The target is a PqqD family protein from Mesorhizobium. Its binding site combines an exposed strand with neighboring helices and loops, where acidic side chains surround patches of hydrophobic surface.

The target sequence is: MVEIASEMVLRLADDASVQHVGDGAVVLLARSGQLYTCNGTTEAFLDKVDGARSLDQIVDLLSDEFEVDKHMLDQDMAALAAELVTEGILADPGA

The starting binder is an antibody Fv with these heavy and light variable domains: VH: QVQLVQSGAEVKKPGASVKVSCKAFGYSVSVSDIHWVRQAPGQGLEWVGWISIAYGKTNYAQKFQGRVTMTRDTSISTAYMELSRLRSDDTAVYYCAREKFISLSLSIWGQGTMVTVSS VL: DIQMTQSPSSVSASVGDRVTIACRASESIYNFLNWYQQRPGKAPQLLIYAATRLQSGVPSRFSGSGSGTDFTLTINSLQPEDFATYYCQQNLSSPFTFGGGTKLEIK

Predicted starting complex, target first:
Amino acid sequence: MVEIASEMVLRLADDASVQHVGDGAVVLLARSGQLYTCNGTTEAFLDKVDGARSLDQIVDLLSDEFEVDKHMLDQDMAALAAELVTEGILADPGA
Amino acid sequence: QVQLVQSGAEVKKPGASVKVSCKAFGYSVSVSDIHWVRQAPGQGLEWVGWISIAYGKTNYAQKFQGRVTMTRDTSISTAYMELSRLRSDDTAVYYCAREKFISLSLSIWGQGTMVTVSS
Amino acid sequence: DIQMTQSPSSVSASVGDRVTIACRASESIYNFLNWYQQRPGKAPQLLIYAATRLQSGVPSRFSGSGSGTDFTLTINSLQPEDFATYYCQQNLSSPFTFGGGTKLEIK
């Protein structure tokens, strides 16, 4: 099980490309050819990933954008980050 | 353990409205999208629509446009679906389901709410 | 709307058999296809997402294949608990339509 600590700096995998489409995004992993559809929440998260921001810094930015309580965001965004690492969209911070 | 719990069965007359609730317990669904899917007795699955919990945006299948309203109350981790001007062919089990953040697949389902429309 | 056609509508098989279920989309949906299992009287459960990815906790005897318009769910070494109805669903574009279902009966 992948766990993402709040202070971990997040970056896109080297072969990941994100394209904004409608209210969400499409992600391509170039080496595998895998495509993903992502909802607007995941798109907003990926827009904040720059290889310099930690998870908690990304959550702070999103708390101004979403209509939900900030402490609920912490759990959901950690789970989202873990899903993105598991799918290979984010680089594994432990590698 | 994550769990979606829906409100109890409803019996309605034609022309009435029904509002079904879907409450999340355990691991939060506060920023995940919630979909509604129905199943008439002995029939297949039919997609009704979804609501973005983070933004409050909705998207409905065209056949329900104008009769369905989806809302949420993030303070109690609950989503709602209201269907109006009920008719007998709206008799079905109505499910709520939580979307994965990626792939838009429905990973967690409520137990279903039977709505019976009869005169 | 993207139409999803499943075949067969029902199948009978014995424990230990290999079963395949087909799903065809009316236009290319790339790999944006999900498979669900619904046991009698229960809510559906996600088996496969992104055409080929196994959901957490799903036995490895289940596998998905295909892309574009033609997809297959395979159950290797059928078990008694696999008695259920199976649905495919496209999630490329709204409405996110389901196939008509395939009922698997265990002999």
């Amino acid at each position: 099980m992948v766990e993402i600590a709040s202070e971990m700096v997040l970056r896109l995998a080297d072969d990941a490309s994100v394209q904004h489409v409608g209210d969400g995004a499409v992600v391509l992993l170039a080496r595998s050819g895998q495509l993903y559809t992502c909802n607007g929440t995941t798109e907003a998260f990926l827009d904040k990933v720059d290889g310099a921001r930690s998870l908690d810094q990304i959550v702070d930015l999103l708390s101004d954008e979403f209509e939900v309580d900030k402490h609920m965001l912490d759990q959901d965004m950690a789970a989202l980050a873990a899903e993105l690492v598991t799918e290979g969209i984010l680089a594994d911070p432990g590698a | 353990q994550v769990q979606l719990v829906q409100s109890g069965a409803e019996v309605k007359k034609p022309g009435a409205s029904v509002k079904v609730s879907c409450k999340a317990f355990g691991y939060s669904v506060s920023v995940s999208d919630i979909h509604w899917v129905r199943q008439a007795p002995g029939q297949g699955l039919e997609w009704v629509g979804w609501i973005s919990i983070a933004y409050g945006k909705t998207n409905y299948a065209q056949k329900f446009q104008g009769r369905v309203t989806m809302t949420r109350d993030t303070s109690i981790s609950t989503a709602y679906m209201e269907l109006s001007r009920l008719r007998s062919d709206d008799t079905a089990v109505y499910y709520c389901a939580r979307e994965k953040f990626i792939s838009l697949s429905l990973s967690i389902w409520g137990q279903g709410t039977m709505v019976t429309v009869s005169s | 709307d993207i139409q999803m056609t499943q075949s067969p509508s029902s199948v009978s098989a014995s424990v230990g058999d290999r079963v395949t279920i087909a799903c065809r989309a009316s236009e290319s949906i790339y790999n944006f296809l999900n498979w669900y299992q619904q046991r009698p009287g229960k809510a559906p459960q996600l088996l496969i997402y992104a055409a080929t990815r196994l959901q957490s906790g799903v036995p490895s005897r289940f596998s998905g294949s295909g892309s574009g318009t033609d997809f297959t769910l395979t159950i290797n070494s059928l078990q008694p608990e696999d008695f259920a109805t199976y649905y495919c669903q496209q999630n490329l574009s709204s409405p996110f339509t389901f196939g008509g279902g395939t009922k698997l009966e265990i002999k």

Residues are numbered sequentially along each chain, not by an antibody scheme. All structures and effects on binding come from computational prediction, and none is measured.

At the start, heavy CDR3 pairs its backbone with target Thr37 and rests against Leu80 and Leu84. Heavy CDR1 meets target Asp76, heavy CDR2 follows target Glu65 through Glu67, and the light chain covers target Leu35 and Tyr36. Each candidate is made from the best design so far, called the baseline, and compared with it.

Heavy Ser28Arg + heavy Phe101Met + light Pro95Arg is predicted to be beneficial. Like the phenylalanine before it, heavy Met101 lies against target Leu80 and hydrogen bonds through its backbone to Thr42. It gives up packing with target Thr41 and gains a main-chain hydrogen bond with Asn39, perhaps because a flexible side chain lets the loop settle differently. Meanwhile, heavy Ser103 loses its backbone pairing with target Thr37.

Heavy Arg28 only grazes the target, as serine did, and light position 95 makes no lasting contact in either form. The credit cannot be divided, and all three edits enter the baseline.

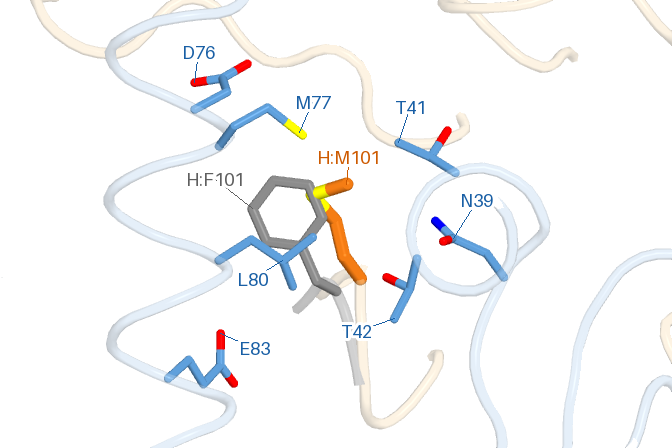
Heavy Phe101Met is shown with the old side chain in gray, the new one in orange, and target residues including Asn39, Thr42 and Leu80 in blue. Only one of the repeated predictions is pictured each time, with dashes for its possible hydrogen bonds; the description keeps to bonds found in a majority of the models.

With heavy Ile53Leu + light Phe32Tyr + light Arg53Glu, predicted binding is reduced. Light Phe32 spans target Leu35, Tyr36 and Thr37, whereas tyrosine keeps only Leu35. Light Arg53Glu removes a salt bridge to target Glu87 and puts a negative charge near an acidic surface, while the heavy edit loses only a faint touch on target Val68. Either light edit could plausibly explain the decline, which a new salt bridge from heavy Arg28 to target Glu83 does not offset. The baseline stands.

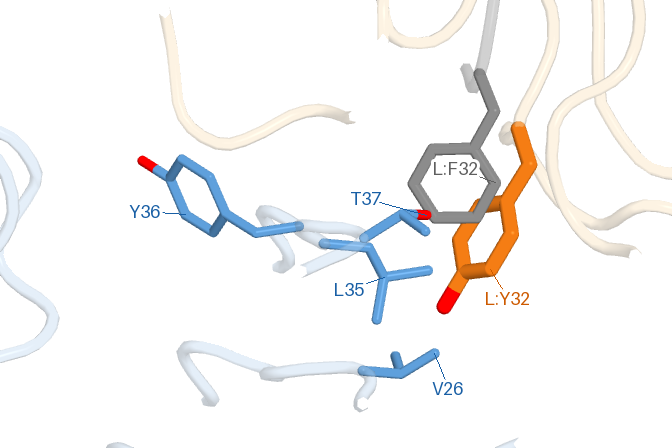
Light Phe32Tyr is shown beside target Val26, Leu35, Tyr36 and Thr37.

Heavy Lys57Trp is predicted to be neutral. The lysine, in CDR2, forms a salt bridge with target Asp23, and tryptophan finds no stable partner. Heavy Ser103 regains a backbone hydrogen bond to target Thr37. The salt bridge appears dispensable, as exposed ion pairs often are, but the edit offers no advantage and is dropped.

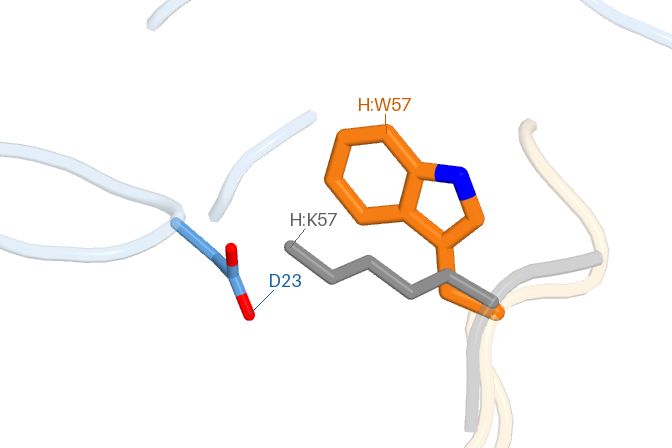
Heavy Lys57Trp is shown with target Asp23.

The candidate heavy Ser30Glu + heavy Ile53Pro + heavy Tyr55Lys ranks far lower and is discarded. Heavy Tyr55 hydrogen bonds to target Glu65 and packs against both Glu65 and Phe66. Lysine retains only the Phe66 contact, despite its complementary charge. The other two positions lose marginal contacts, and heavy Thr74 leaves target Val68. Proline may distort CDR2 by restricting its backbone, or the lost tyrosine contacts may matter, but this combination cannot separate the causes.

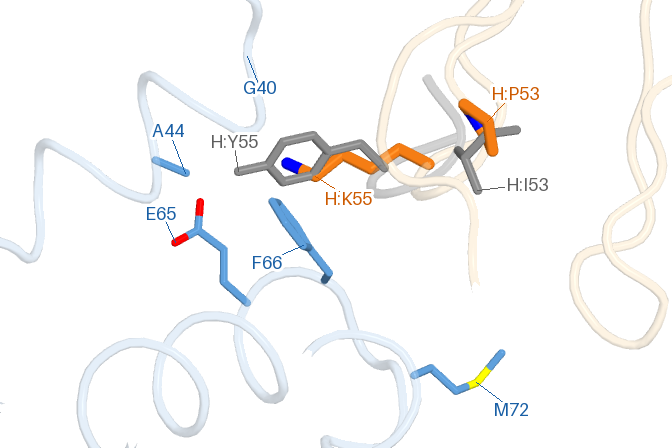
Heavy Tyr55Lys and heavy Ile53Pro are shown near target Gly40, Glu65 and Phe66.

Heavy Ser30Glu alone leaves predicted binding unchanged and is not kept. In the baseline, the serine lightly brushes target Met72 and Asp76. Glutamate packs against that aspartate and hydrogen bonds to it through the backbone, though the proximity of like charges may cancel any gain. This tolerance points toward the CDR2 edits as the likelier source of the preceding loss.

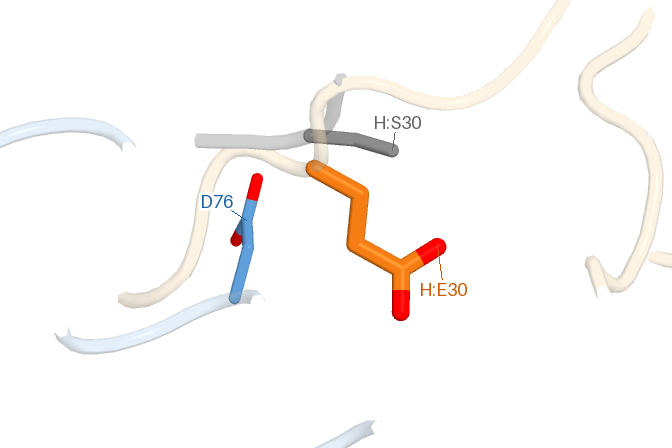
Heavy Ser30Glu is shown next to target Asp76.

Heavy Val31Gln + heavy Trp50His + heavy Ala54His is computed to be neutral. Heavy Val31 makes backbone hydrogen bonds to target Thr41 and Asp76 and packs with Thr41 and Val68, while glutamine merely rests on Asp76. Heavy His54 takes over much of this surface, hydrogen bonding to target Thr41 and Asp76 and reaching Val68. It also preserves alanine's contact with target Phe66 and backbone pairing with Glu67.

Heavy position 50 loses only a slight touch on target Asp23. A gain at heavy position 54 may therefore be masking a loss at heavy position 31. The baseline is retained.

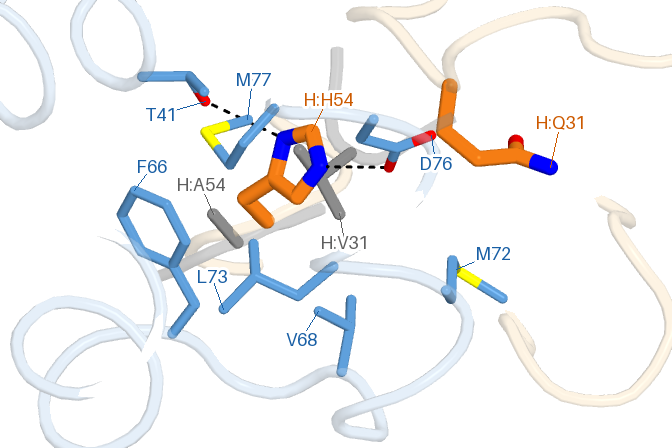
Heavy Ala54His and heavy Val31Gln are shown among target Thr41, Phe66, Val68 and Asp76.

For heavy Tyr27Ile + heavy Ser30Gly + light Tyr30Phe, the modelled interaction stays about as strong. Heavy position 27 loses a glancing contact with target Gln75, and heavy Gly30 remains barely within reach of target Asp76. Light position 30 stops packing against target Leu35. These contacts seem peripheral in this baseline, and none of the edits is adopted.

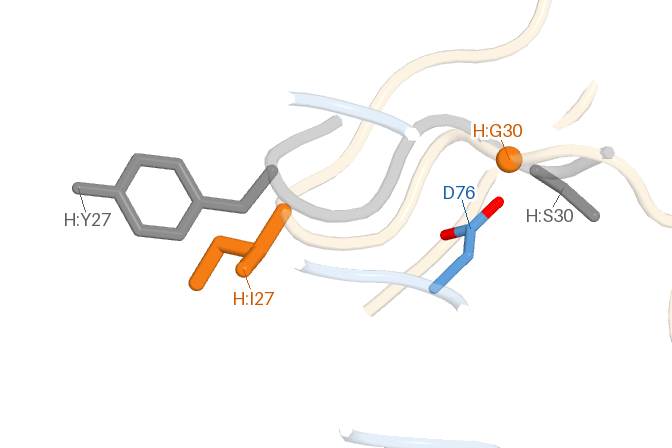
Heavy Ser30Gly and heavy Tyr27Ile are shown with target Asp76.

Heavy Met101Tyr ranks level with the baseline. Tyrosine keeps methionine's backbone hydrogen bonds to target Asn39 and Thr42 and its contact with Leu80. It adds packing against target Thr41 and Asp76, along with a hydrogen bond to Asp76. The cost of stripping water from polar groups may offset these additions, so more contacts need not mean stronger predicted binding. Methionine stays.

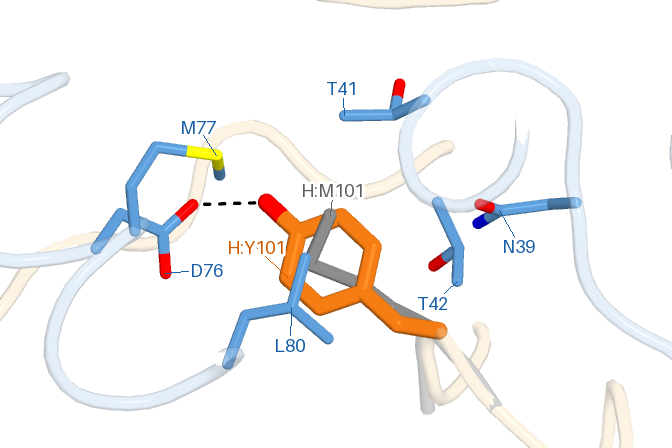
Heavy Met101Tyr is shown with target Asn39, Thr41, Thr42, Asp76 and Leu80.

Heavy Ala54Phe + heavy Lys57Gln + light Asn31Leu is computed to be strongly unfavorable. Heavy Phe54 reaches beyond target Phe66 to Val68 and Leu73, but loses the backbone pairing with Glu67. Its neighbors also let go: heavy Tyr55 loses its hydrogen bond to target Glu65, heavy Arg72 its salt bridge to target Glu67, and heavy Thr74 its packing with target Val68.

The salt bridge from heavy position 57 to target Asp23 disappears too, although that loss was tolerated earlier, and light position 31 is marginal before and after. The likeliest inference is that the large nonpolar ring displaces CDR2. The candidate is set aside.

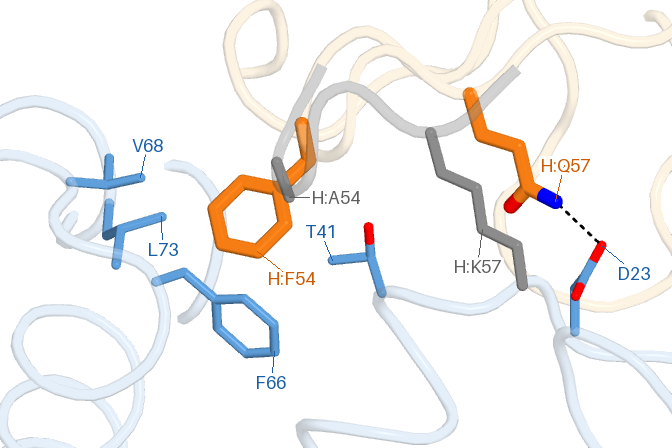
Heavy Ala54Phe and heavy Lys57Gln are shown with target Asp23, Phe66, Val68 and Leu73.

Predicted binding is unchanged by heavy Ser32Arg. The serine, in CDR1, just touches target Asn39, whereas the longer arginine reaches target Glu83 and forms a salt bridge. Heavy Ser103 also recovers its pairing with target Thr37. Immobilizing and desolvating arginine may cost about as much as the ion pair returns, and the edit is not carried forward.

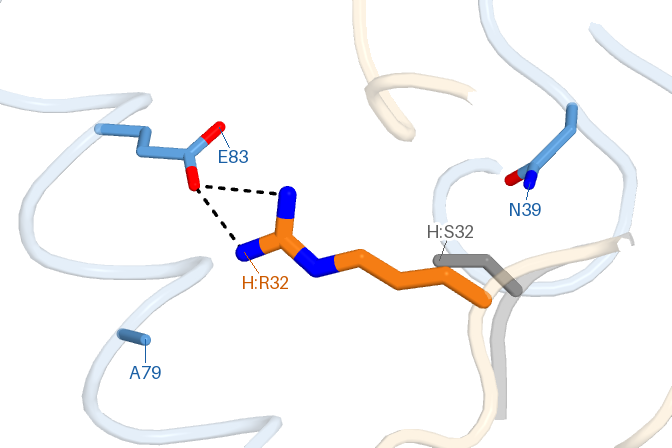
Heavy Ser32Arg is shown with target Asn39, Ala79 and Glu83.

The combination heavy Lys57Arg + heavy Ile102Arg + light Asn91Thr is predicted to be neutral. Heavy Ile102 sits against target Tyr36, Leu80, Glu83 and Leu84, and arginine abandons this largely hydrophobic patch to skim Thr37. Heavy Arg57 does not preserve the salt bridge with target Asp23, and light position 91 stays at the fringe of target Thr37.

Elsewhere, heavy Ser30, Asp33 and Ser103 gain contacts with target Met72, Asn39 and Thr37, respectively. Even so, the contacts do not readily explain why so much lost packing is tolerated. The baseline remains in place.

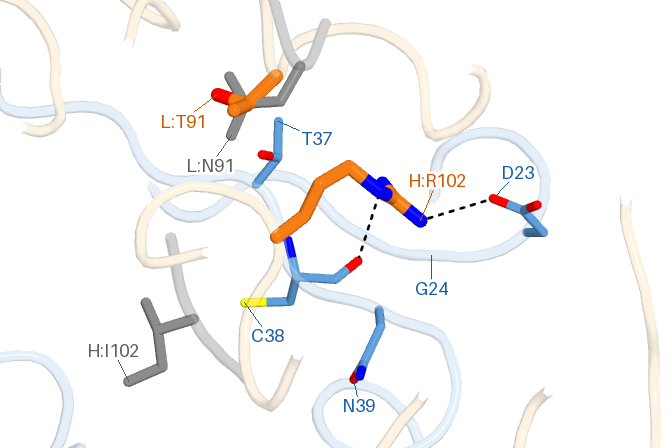
Heavy Ile102Arg and light Asn91Thr are shown near target Asp23, Thr37 and Asn39, with the old binder superimposed on the new pose.

With heavy Ala54Asn, the modelled interaction gets stronger. Asparagine keeps the packing against target Phe66 and the backbone pairing with Glu67, and adds a hydrogen bond to Thr41. Its compact amide appears to reach the threonine without dislodging the loop. Nearby, heavy Val31 gains contact with target Leu80 and heavy Asp33 with target Asn39, while heavy Met101 trades its bond to target Thr42 for packing with Glu83. Because the edit is isolated, the gain belongs to it, and it joins the baseline.

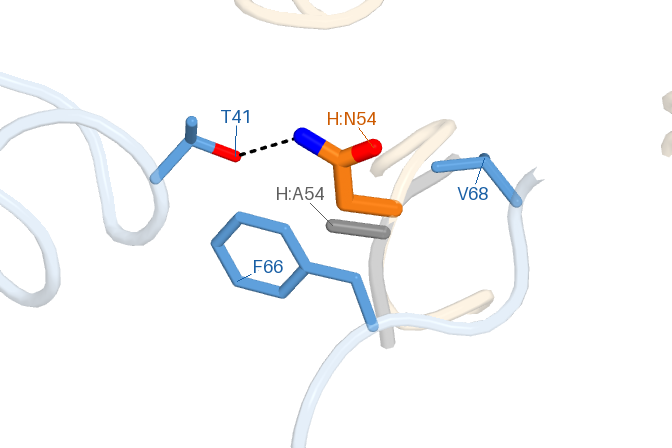
Heavy Ala54Asn is shown with target Thr41, Phe66 and Val68.

On this baseline, heavy Val31Gln is predicted to be strongly deleterious. Valine packs against target Asp76 and Leu80 and makes a backbone hydrogen bond to Asn39, but glutamine retains only the Asp76 contact. A short, branched hydrophobe seems to suit this spot better than a long polar chain. The same edit was tolerated alongside heavy His50 and His54, possibly because the latter covered the vacated surface. Valine is kept.

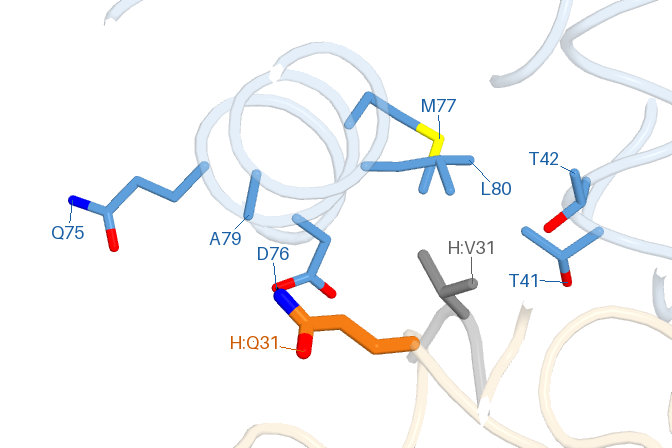
Heavy Val31Gln is shown among target Thr41, Asp76, Ala79 and Leu80.

Heavy Arg28Ala + heavy Ser103Gly + light Thr52Asn is computed to be favorable. Where heavy Ser103 only brushes target Thr37, glycine pairs with its main chain and makes a further backbone hydrogen bond to it. Lacking a side chain, glycine may let CDR3 approach the strand more closely, although the pairing alone has also returned in neutral candidates.

Heavy position 28 remains marginal near target Asp76, and light position 52 has no persistent contact in either form. Elsewhere, heavy Tyr27 settles on target Ala79 and light Ser94 hydrogen bonds to target Asp23, while heavy Ile102 leaves target Glu83. No single edit can claim the improvement, and the three together define the new baseline.

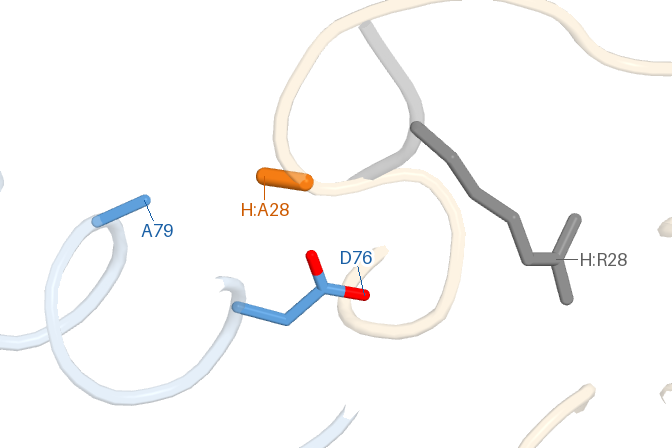
Heavy Arg28Ala is shown near target Asp76 and Ala79, with the old binder superimposed on the new pose.

Heavy Tyr55Arg leaves predicted binding about where it was. Arginine replaces the hydrogen bond to target Glu65 with a salt bridge and still lies against Phe66. It thus serves both of tyrosine's roles, which lysine in the earlier combination did not. The baseline keeps tyrosine.

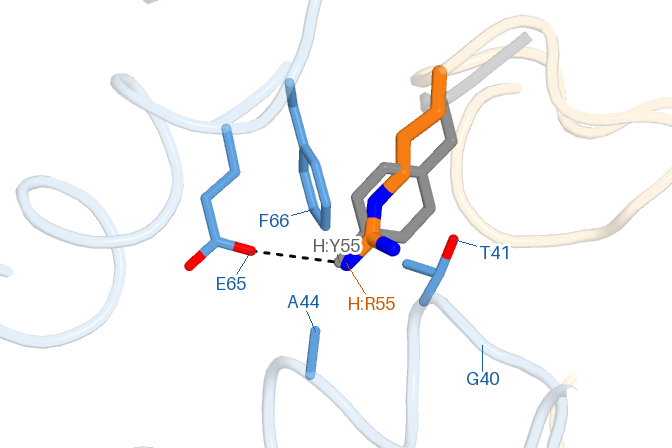
Heavy Tyr55Arg is shown with target residues including Glu65 and Phe66.

Heavy Ser32Asn makes the modelled interaction much weaker and is rejected. The serine's slight contact with target Asn39 vanishes, and heavy Tyr27, Val31 and Asp33 lose their packing with target Ala79, Leu80 and Asn39, respectively. New CDR3 contacts, including a salt bridge from heavy Lys100 to target Glu83, do not compensate. Since arginine was tolerated here in an earlier baseline, size alone is an unlikely cause. Asparagine may instead shift CDR1 without supplying an anchor of its own.

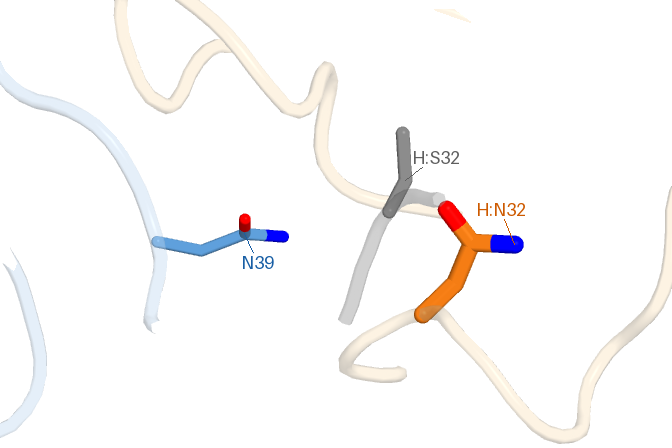
Heavy Ser32Asn is shown with target Asn39.

The best design overall carries heavy Ser28Ala + heavy Ala54Asn + heavy Phe101Met + heavy Ser103Gly + light Thr52Asn + light Pro95Arg. It ranks far higher than the starting antibody, and its interface is predicted with confidence.

Its sequence is: VH: QVQLVQSGAEVKKPGASVKVSCKAFGYAVSVSDIHWVRQAPGQGLEWVGWISINYGKTNYAQKFQGRVTMTRDTSISTAYMELSRLRSDDTAVYYCAREKMIGLSLSIWGQGTMVTVSS VL: DIQMTQSPSSVSASVGDRVTIACRASESIYNFLNWYQQRPGKAPQLLIYAANRLQSGVPSRFSGSGSGTDFTLTINSLQPEDFATYYCQQNLSSRFTFGGGTKLEIK

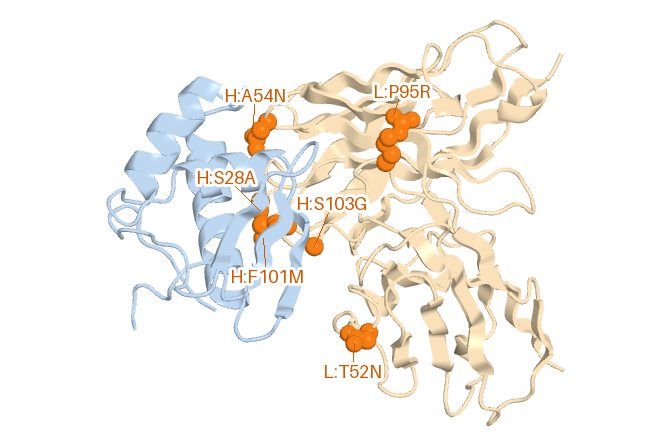
The whole final complex is shown with the target in pale blue, the binder in pale orange, and side chains that differ from the start as orange spheres.

Against this target, the predictions favor backbone pairing at target Glu67 and Thr37, supported by packing on the helices. At heavy position 54 they favor asparagine, which reaches target Thr41 while preserving the pairing. Heavy position 55 accepts tyrosine or arginine, each engaging both target Glu65 and Phe66, and heavy framework residues Arg72 and Thr74 brace the adjoining target loop. In heavy CDR1, the preferred arrangement is a compact hydrophobic Val31 against target Asp76 and Leu80, with serine following it.

In heavy CDR3, the favored design has methionine at position 101 against target Leu80, where tyrosine also serves, and glycine at position 103 beside the strand. Heavy Leu104 and light Phe32 cover that strand with nonpolar side chains. Heavy positions 30, 57 and 102 appear more permissive.

The predictions argue against glutamine at heavy position 31 on its own and asparagine at heavy position 32. With less certainty, because the edits came in groups, they also disfavor heavy Pro53, Phe54 and Lys55 and light Tyr32 and Glu53. Although the site is acidic, an added salt bridge does not by itself improve predicted binding, and keeping the loops seated appears to matter more.